Side-chain edits in a nanobody against a plasmid stabilization system protein

Our target was a plasmid stabilization system protein from Planctomycetota, with this sequence: MAEVVYAPEADDDLESIVGYIARDKPTAAREWLLKLRETCETIATQSGVGEERKGFGIPGCSSFSVGQYVVFFRPIEGGIEVSRVIHGSRDM

The binder was a nanobody, numbered here straight along its chain, and it started as: EVQLLESGGGEVQPGGSLRLSCAASGFTFSDAFMSWYRQAPGKQREWVSVIYRKGRTQYAESVKGRFTISRDNAKNTLYLQMSSLRAEDTAVYYCAKLAQEDGIFDIYWGQGTLVTVKP

Backbone model:
């Protein structure tokens, strides 16, 4: 089964994003986190079968874009480990 | 059961200082990131400040440089040091727990403590 593990730095990233959204919209923060986690689960499944889902980056790159956020991850036994979640459009 | 008990509110003159405390129980305090919000009469609740698990802090622009959020994980207590207080700071101040548990995010509110800055 595909598994998603969040590194401490990724937990901190999620904390910061949730904290930012929750300033004004606590319900939206909850919904965002659920969607982010669901997307990571999808990536974990597809990371187990190939690399074509590595999005906008370099082939073989350990990253994938989800809307305005870039999820950095690496394969692990049984799934992926998410290392960072960063707002991708802040530099674009 | 999550409990957040604010204290330290009161009346103060413009330019004065107050320190708010929030005693927390019913959860692992060090695993939560904590915030202060405030609500002035007739206005919507607004965010004031947040302190994350590792101690990083952020502030609303209106209080930056005047308010300091801190936490004491050993005492399960969140603080807000307020200085250079203005009439606009008059509000009920709420402690809030912001935490993710088992893939579910919830926000929990205290009962609030009133801060009044007299003219």
């Amino acid at each position: 089964m595909a598994e998603v593990v969040y590194a401490p730095e990724a937990d901190d990233d999620l904390e910061s994003i949730v904290g930012y959204i929750a300033r004004d919209k606590p319900t939206a923060a909850r919904e965002w986190l659920l969607k982010l986690r669901e997307t990571c689960e999808t990536i974990a499944t597809q990371s187990g079968v190939g690399e074509e889902r590595k999005g906008f980056g370099i082939p073989g790159c350990s990253s994938f874009s989800v809307g305005q956020y870039v999820v950095f991850f690496r394969p692990i036994e049984g799934g992926i480990e998410v290392s960072r979640v960063i707002h991708g459009s802040r530099d674009m | 059961e999550v409990q957040l008990l604010e204290s330290g509110g009161g009346e103060v003159q413009p330019g004065g200082s107050l320190r708010l405390s929030c005693a927390a129980s019913g959860f692992t305090f060090s695993d939560a990131f904590m915030s202060w919000y405030r609500q002035a009469p007739g206005k919507q609740r607004e965010w004031v400040s947040v302190i994350y698990r590792k101690g990083r802090t952020q502030y609303a622009e209106s209080v930056k440089g005047r308010f300091t959020i801190s936490r004491d994980n050993a005492k399960n207590t969140l603080y807000l040091q307020m200085s250079s207080l203005r009439a606009e700071d008059t509000a009920v101040y709420y402690c809030a727990k912001l935490a993710q548990e088992d893939g579910i995010f919830d926000i929990y509110w205290g009962q609030g403590t009133l801060v009044t800055v007299k003219p």

Every structure and every effect on binding that follows was computed rather than measured.

With the first edit, F33R in CDR1, the binder was predicted to hold the target less tightly. Its F33 had rested against E15, V18 and G19 on a target helix, whereas the arginine mutant could not be placed reliably. A flat, nonpolar ring probably suited that surface better than a flexible, charged chain, even with a glutamate nearby. The starting sequence remained our working design.

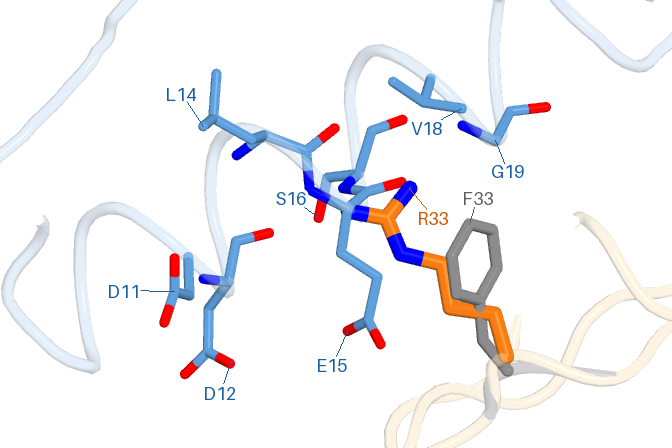
F33R laid onto the working design's pose, with the old side chain in gray, the new one in orange, and target residues including E15, V18 and G19 in blue. Throughout, dashed lines are the polar contacts of just the one model drawn; only those that persist from model to model count as bonds in the text.

Next came R56T in CDR2, and the computed verdict was that it made little difference. The binder's R56 had formed a hydrogen bond to target S16, and threonine made no lasting contact in its place. That bond therefore seemed dispensable, though with nothing gained, the working design kept its arginine.

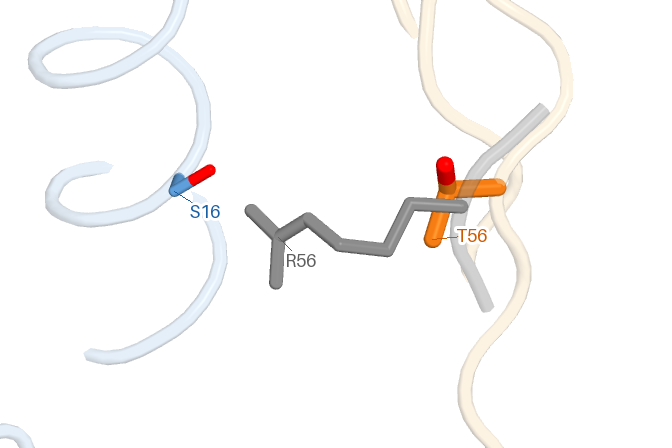
R56T beside target residue S16.

The framework mutant Q58M gave a predicted loss of affinity. Glutamine had made a hydrogen bond to target R23, and methionine, though similar in length, lacks the amide oxygen that readily accepts such a bond. That was a plausible cause, but there was no dependable model of the mutant complex to confirm it.

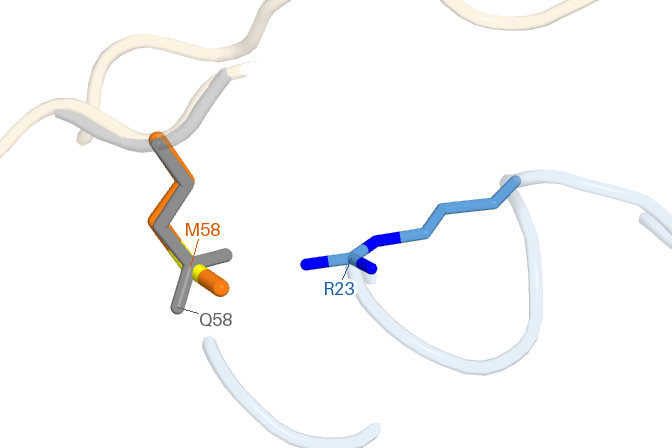
Q58M superimposed on the working design's pose, near target R23.

With Y52L in CDR2, the binder again appeared weaker in the prediction. Its tyrosine had lain against target E15 and S16, while the leucine mutant's position was uncertain. We can infer that a branched, greasy side chain was a poor substitute for the broad face of the ring.

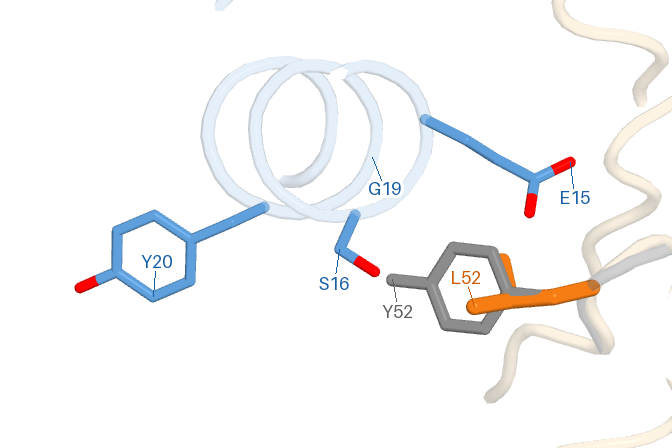
Y52L overlaid on the working design's pose, with target E15, S16, G19 and Y20.

For R56N, the predicted effect was negligible, and the edit was not kept. Like threonine, asparagine gave up the hydrogen bond to target S16 and found no steady partner, and the binder's F33 also lost its contact with target G19. Both replacements suggested that position 56 needed neither arginine's reach nor its charge.

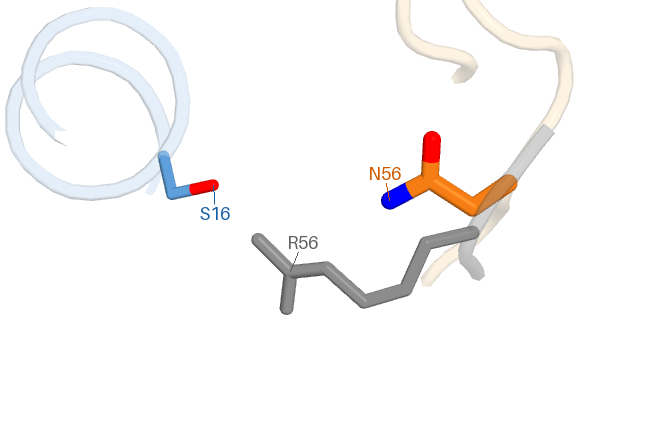
R56N and target residue S16.

The CDR3 mutant G103S came out about level in predicted affinity. Glycine had only grazed target L34 and R37, and serine settled against R37. Elsewhere, the binder's K54 stopped packing against target D12, and its Q58 lost the hydrogen bond to target R23. The gain and losses may have offset one another, or each may have mattered little. The working design stayed as it was.

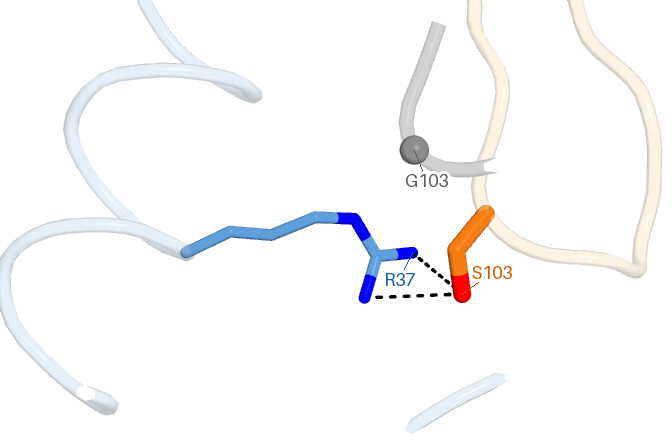
G103S next to target R37.

With Y52G, the modelled binding became weaker. Glycine removed the whole side chain that had covered target E15 and S16, and no convincing arrangement of the complex emerged. Extra backbone flexibility might have contributed, but loss of the ring was the simpler explanation, since it also fitted leucine.

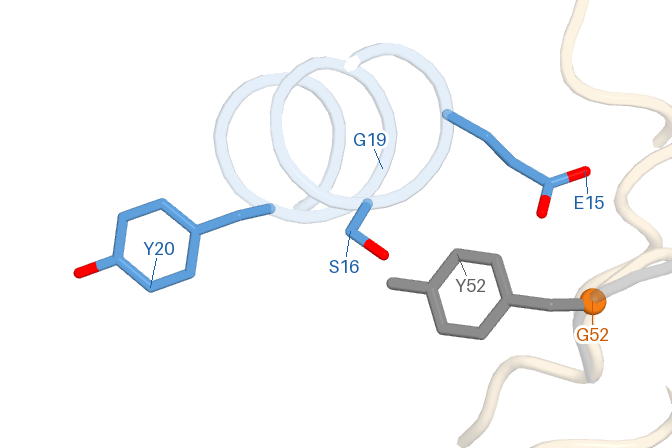
Y52G placed on the working design's pose, facing target E15, S16, G19 and Y20.

Then came F33Y, which the calculation judged detrimental. This edit kept the ring that had touched target E15, V18 and G19 and added just a hydroxyl, yet the mutant had no well-defined binding position. Perhaps the site had too little room, or offered the polar group no partner to make up for leaving water.

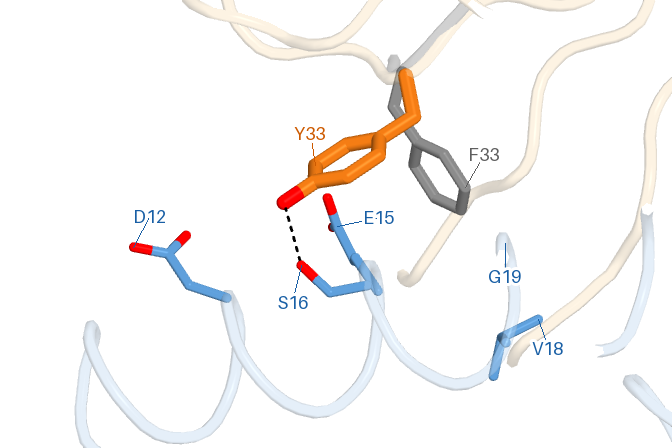
F33Y among target residues D12, E15, S16, V18 and G19.

The same substitution in CDR3, F105Y, left predicted affinity about where it was. Phenylalanine had nestled among target V18, A22, A29 and R30. Tyrosine kept V18 and R30, traded the alanines for L33, and added a backbone-mediated hydrogen bond with R30. This site apparently accommodated a hydroxyl by rearranging its contacts, without net benefit, so the binder kept F105.

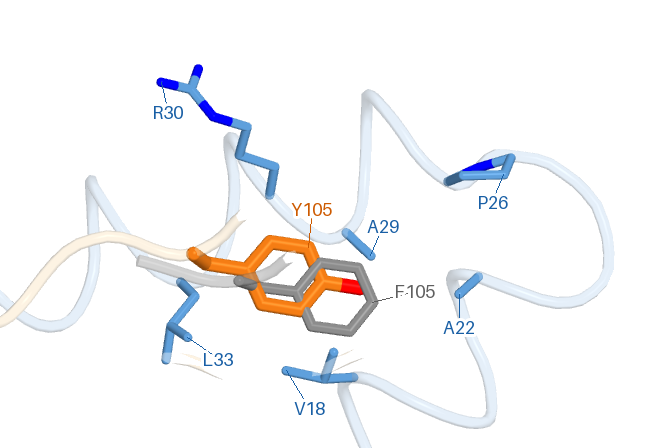
F105Y with target V18, A22, P26, A29, R30 and L33.

With Y52V, the binder was expected to grip less tightly. Where tyrosine had met target E15 and S16, no trustworthy contacts could be assigned to valine. It is short and branches close to the backbone, so it probably could not span the same stretch of helix.

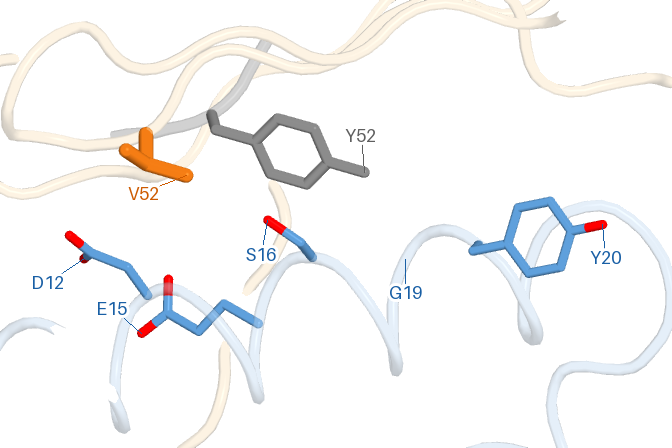
Y52V opposite target D12, E15, S16, G19 and Y20.

For the neighboring edit, R53Q, the computed verdict was unfavorable. The binder's R53 had formed salt bridges with target D12 and E15 and had also packed along E15. The glutamine mutant's placement was unresolved, but a shorter, neutral side chain cannot make salt bridges. Unlike the arginine at position 56, this one engaged acidic partners, which may explain why it was harder to replace.

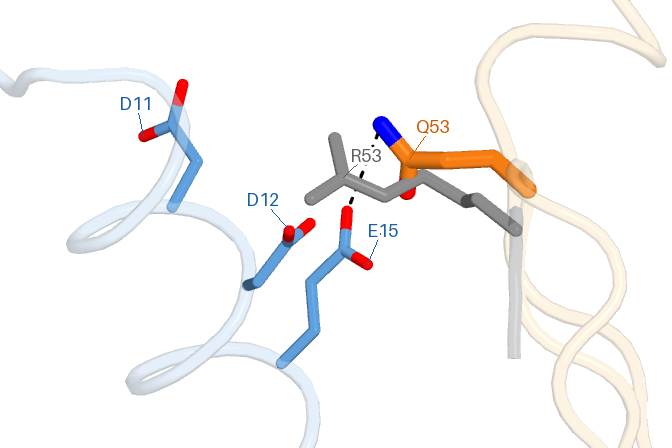
R53Q near target D11, D12 and E15.

The mutant Q58W brought a drop in predicted affinity. A bulky indole replaced the amide that had bonded to target R23, and the complex could not be modelled with confidence. Methionine and tryptophan together suggested a preference for a modestly sized polar side chain. The hydrogen bond alone might not explain it, because G103S had lost that bond at no apparent overall cost.

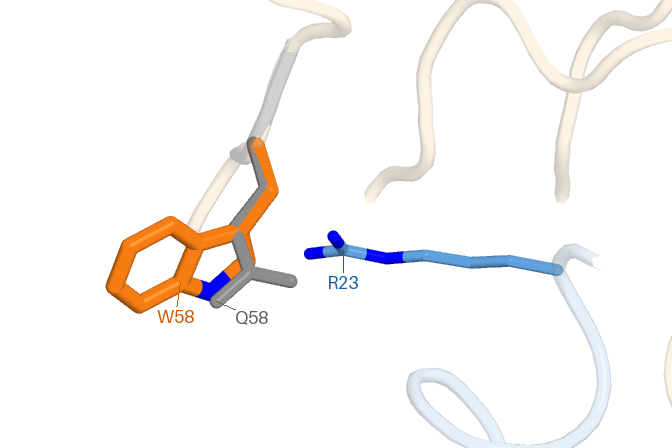
Q58W laid over the working design's pose, beside target R23.

With F33K, the binder was predicted to attach more weakly. The ring's contacts with target E15, V18 and G19 gave way to an uncertain pose. Lysine, arginine and tyrosine had all added polarity here and all fared worse, which pointed toward a preference for the plain nonpolar ring.

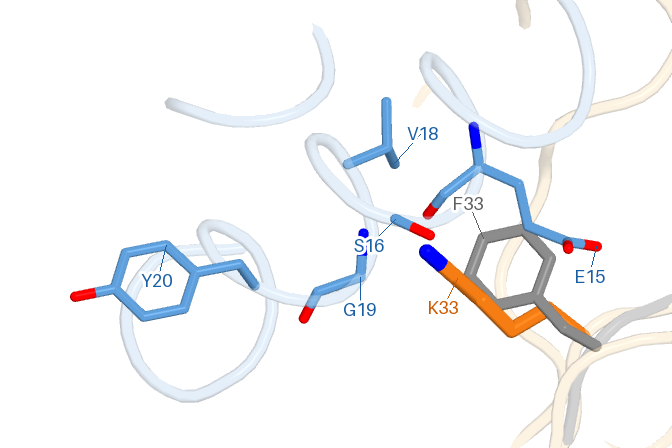
F33K superimposed on the working design's pose, with target E15, S16, V18, G19 and Y20.

Next came Q100I in CDR3, and the prediction was strongly favorable. Glutamine had leaned on target L33 and made a hydrogen bond to R37. Isoleucine gave up that bond, kept L33, and reached target L14 and V18. Those nonpolar side chains formed a hydrophobic patch, and covering it with a matching side chain was probably worth much more than the polar contact. The improvement came even though the binder's F33 lost touch with target V18 and G19. This mutant became the working design.

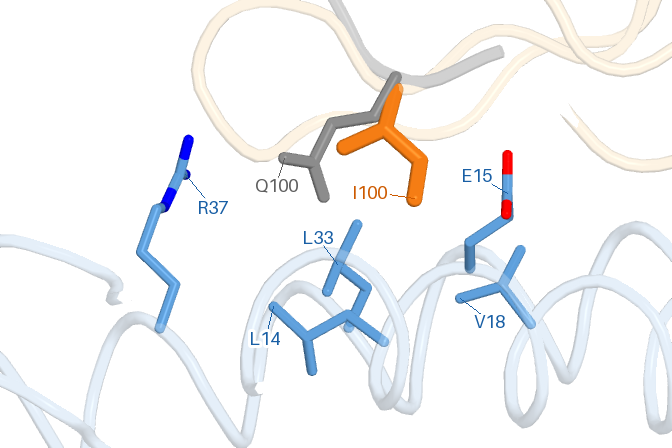
Q100I with target L14, E15, V18, L33 and R37.

On that background, Y52N produced a large loss of predicted affinity. Tyrosine had still been resting on target E15 and S16, and the asparagine mutant could not be positioned with any certainty. A small polar group thus seemed unable to stand in for the ring either. Because the working design had changed, the larger drop did not establish that asparagine was worse than the earlier replacements. The binder kept Y52.

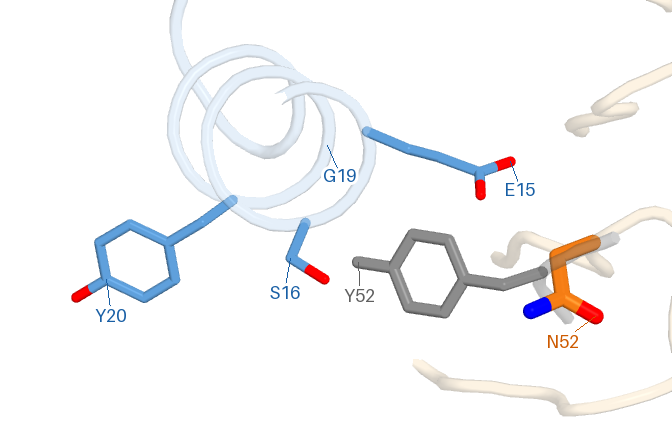
Y52N facing target E15, S16, G19 and Y20.

With G103V added to Q100I, the binder was predicted to bind more tightly. Glycine had only brushed target L33, L34 and R37, whereas valine packed against Y6, L33 and R37. The binder's I104 also came to rest on target R37, while its K54 lost packing against target D12 but kept their salt bridge. Valine plausibly filled space that glycine had left open, extending the nonpolar contact around target L33. Serine had been tested before Q100I, so the two replacements were not directly comparable. G103V was carried forward.

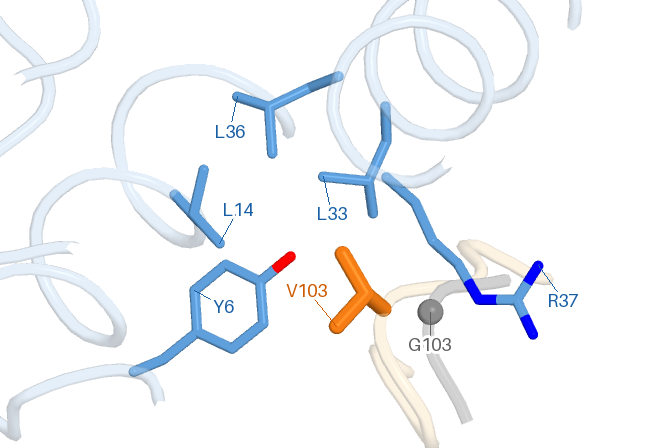
G103V among target Y6, L14, L33, L36 and R37.

The best design overall therefore carried Q100I and G103V. It was predicted to bind far better than the start, with a confidently modelled interface, and its sequence was: EVQLLESGGGEVQPGGSLRLSCAASGFTFSDAFMSWYRQAPGKQREWVSVIYRKGRTQYAESVKGRFTISRDNAKNTLYLQMSSLRAEDTAVYYCAKLAIEDVIFDIYWGQGTLVTVKP

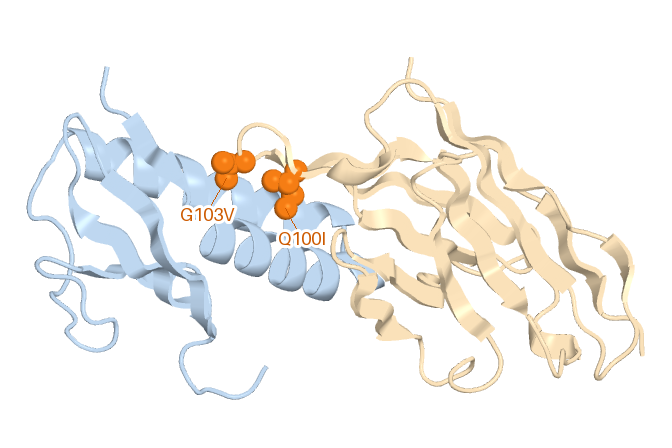
The whole final complex, with the target in pale blue, the binder in pale orange, and the side chains changed by Q100I and G103V as orange spheres.

So what did this target want from a binder? Above all, the predictions favored branched, nonpolar side chains in CDR3: isoleucine at position 100 against target L14, V18 and L33, and valine at 103 against target Y6, L33 and R37. Nearby, the binder's F105 lay across target V18, A22, P26, A29 and R30, and tyrosine had served about equally well there in the starting design.

Outside that loop, the predictions favored keeping the binder's nonpolar F33 ring against target E15, its aromatic Y52 over E15 and S16, its positive R53 beside D12 and E15, and its polar Q58 near R23. Binder position 56 tolerated smaller, neutral residues. The binder's Y37, W47, K54, D102, I104, D106 and I107 also touched the target in the final model, but they were never edited, so their preferences remained untested. What the predictions advised against was adding charge or a hydroxyl at binder position 33, trading the ring at 52 for something smaller, neutralizing 53, or putting a hydrophobic side chain at 58.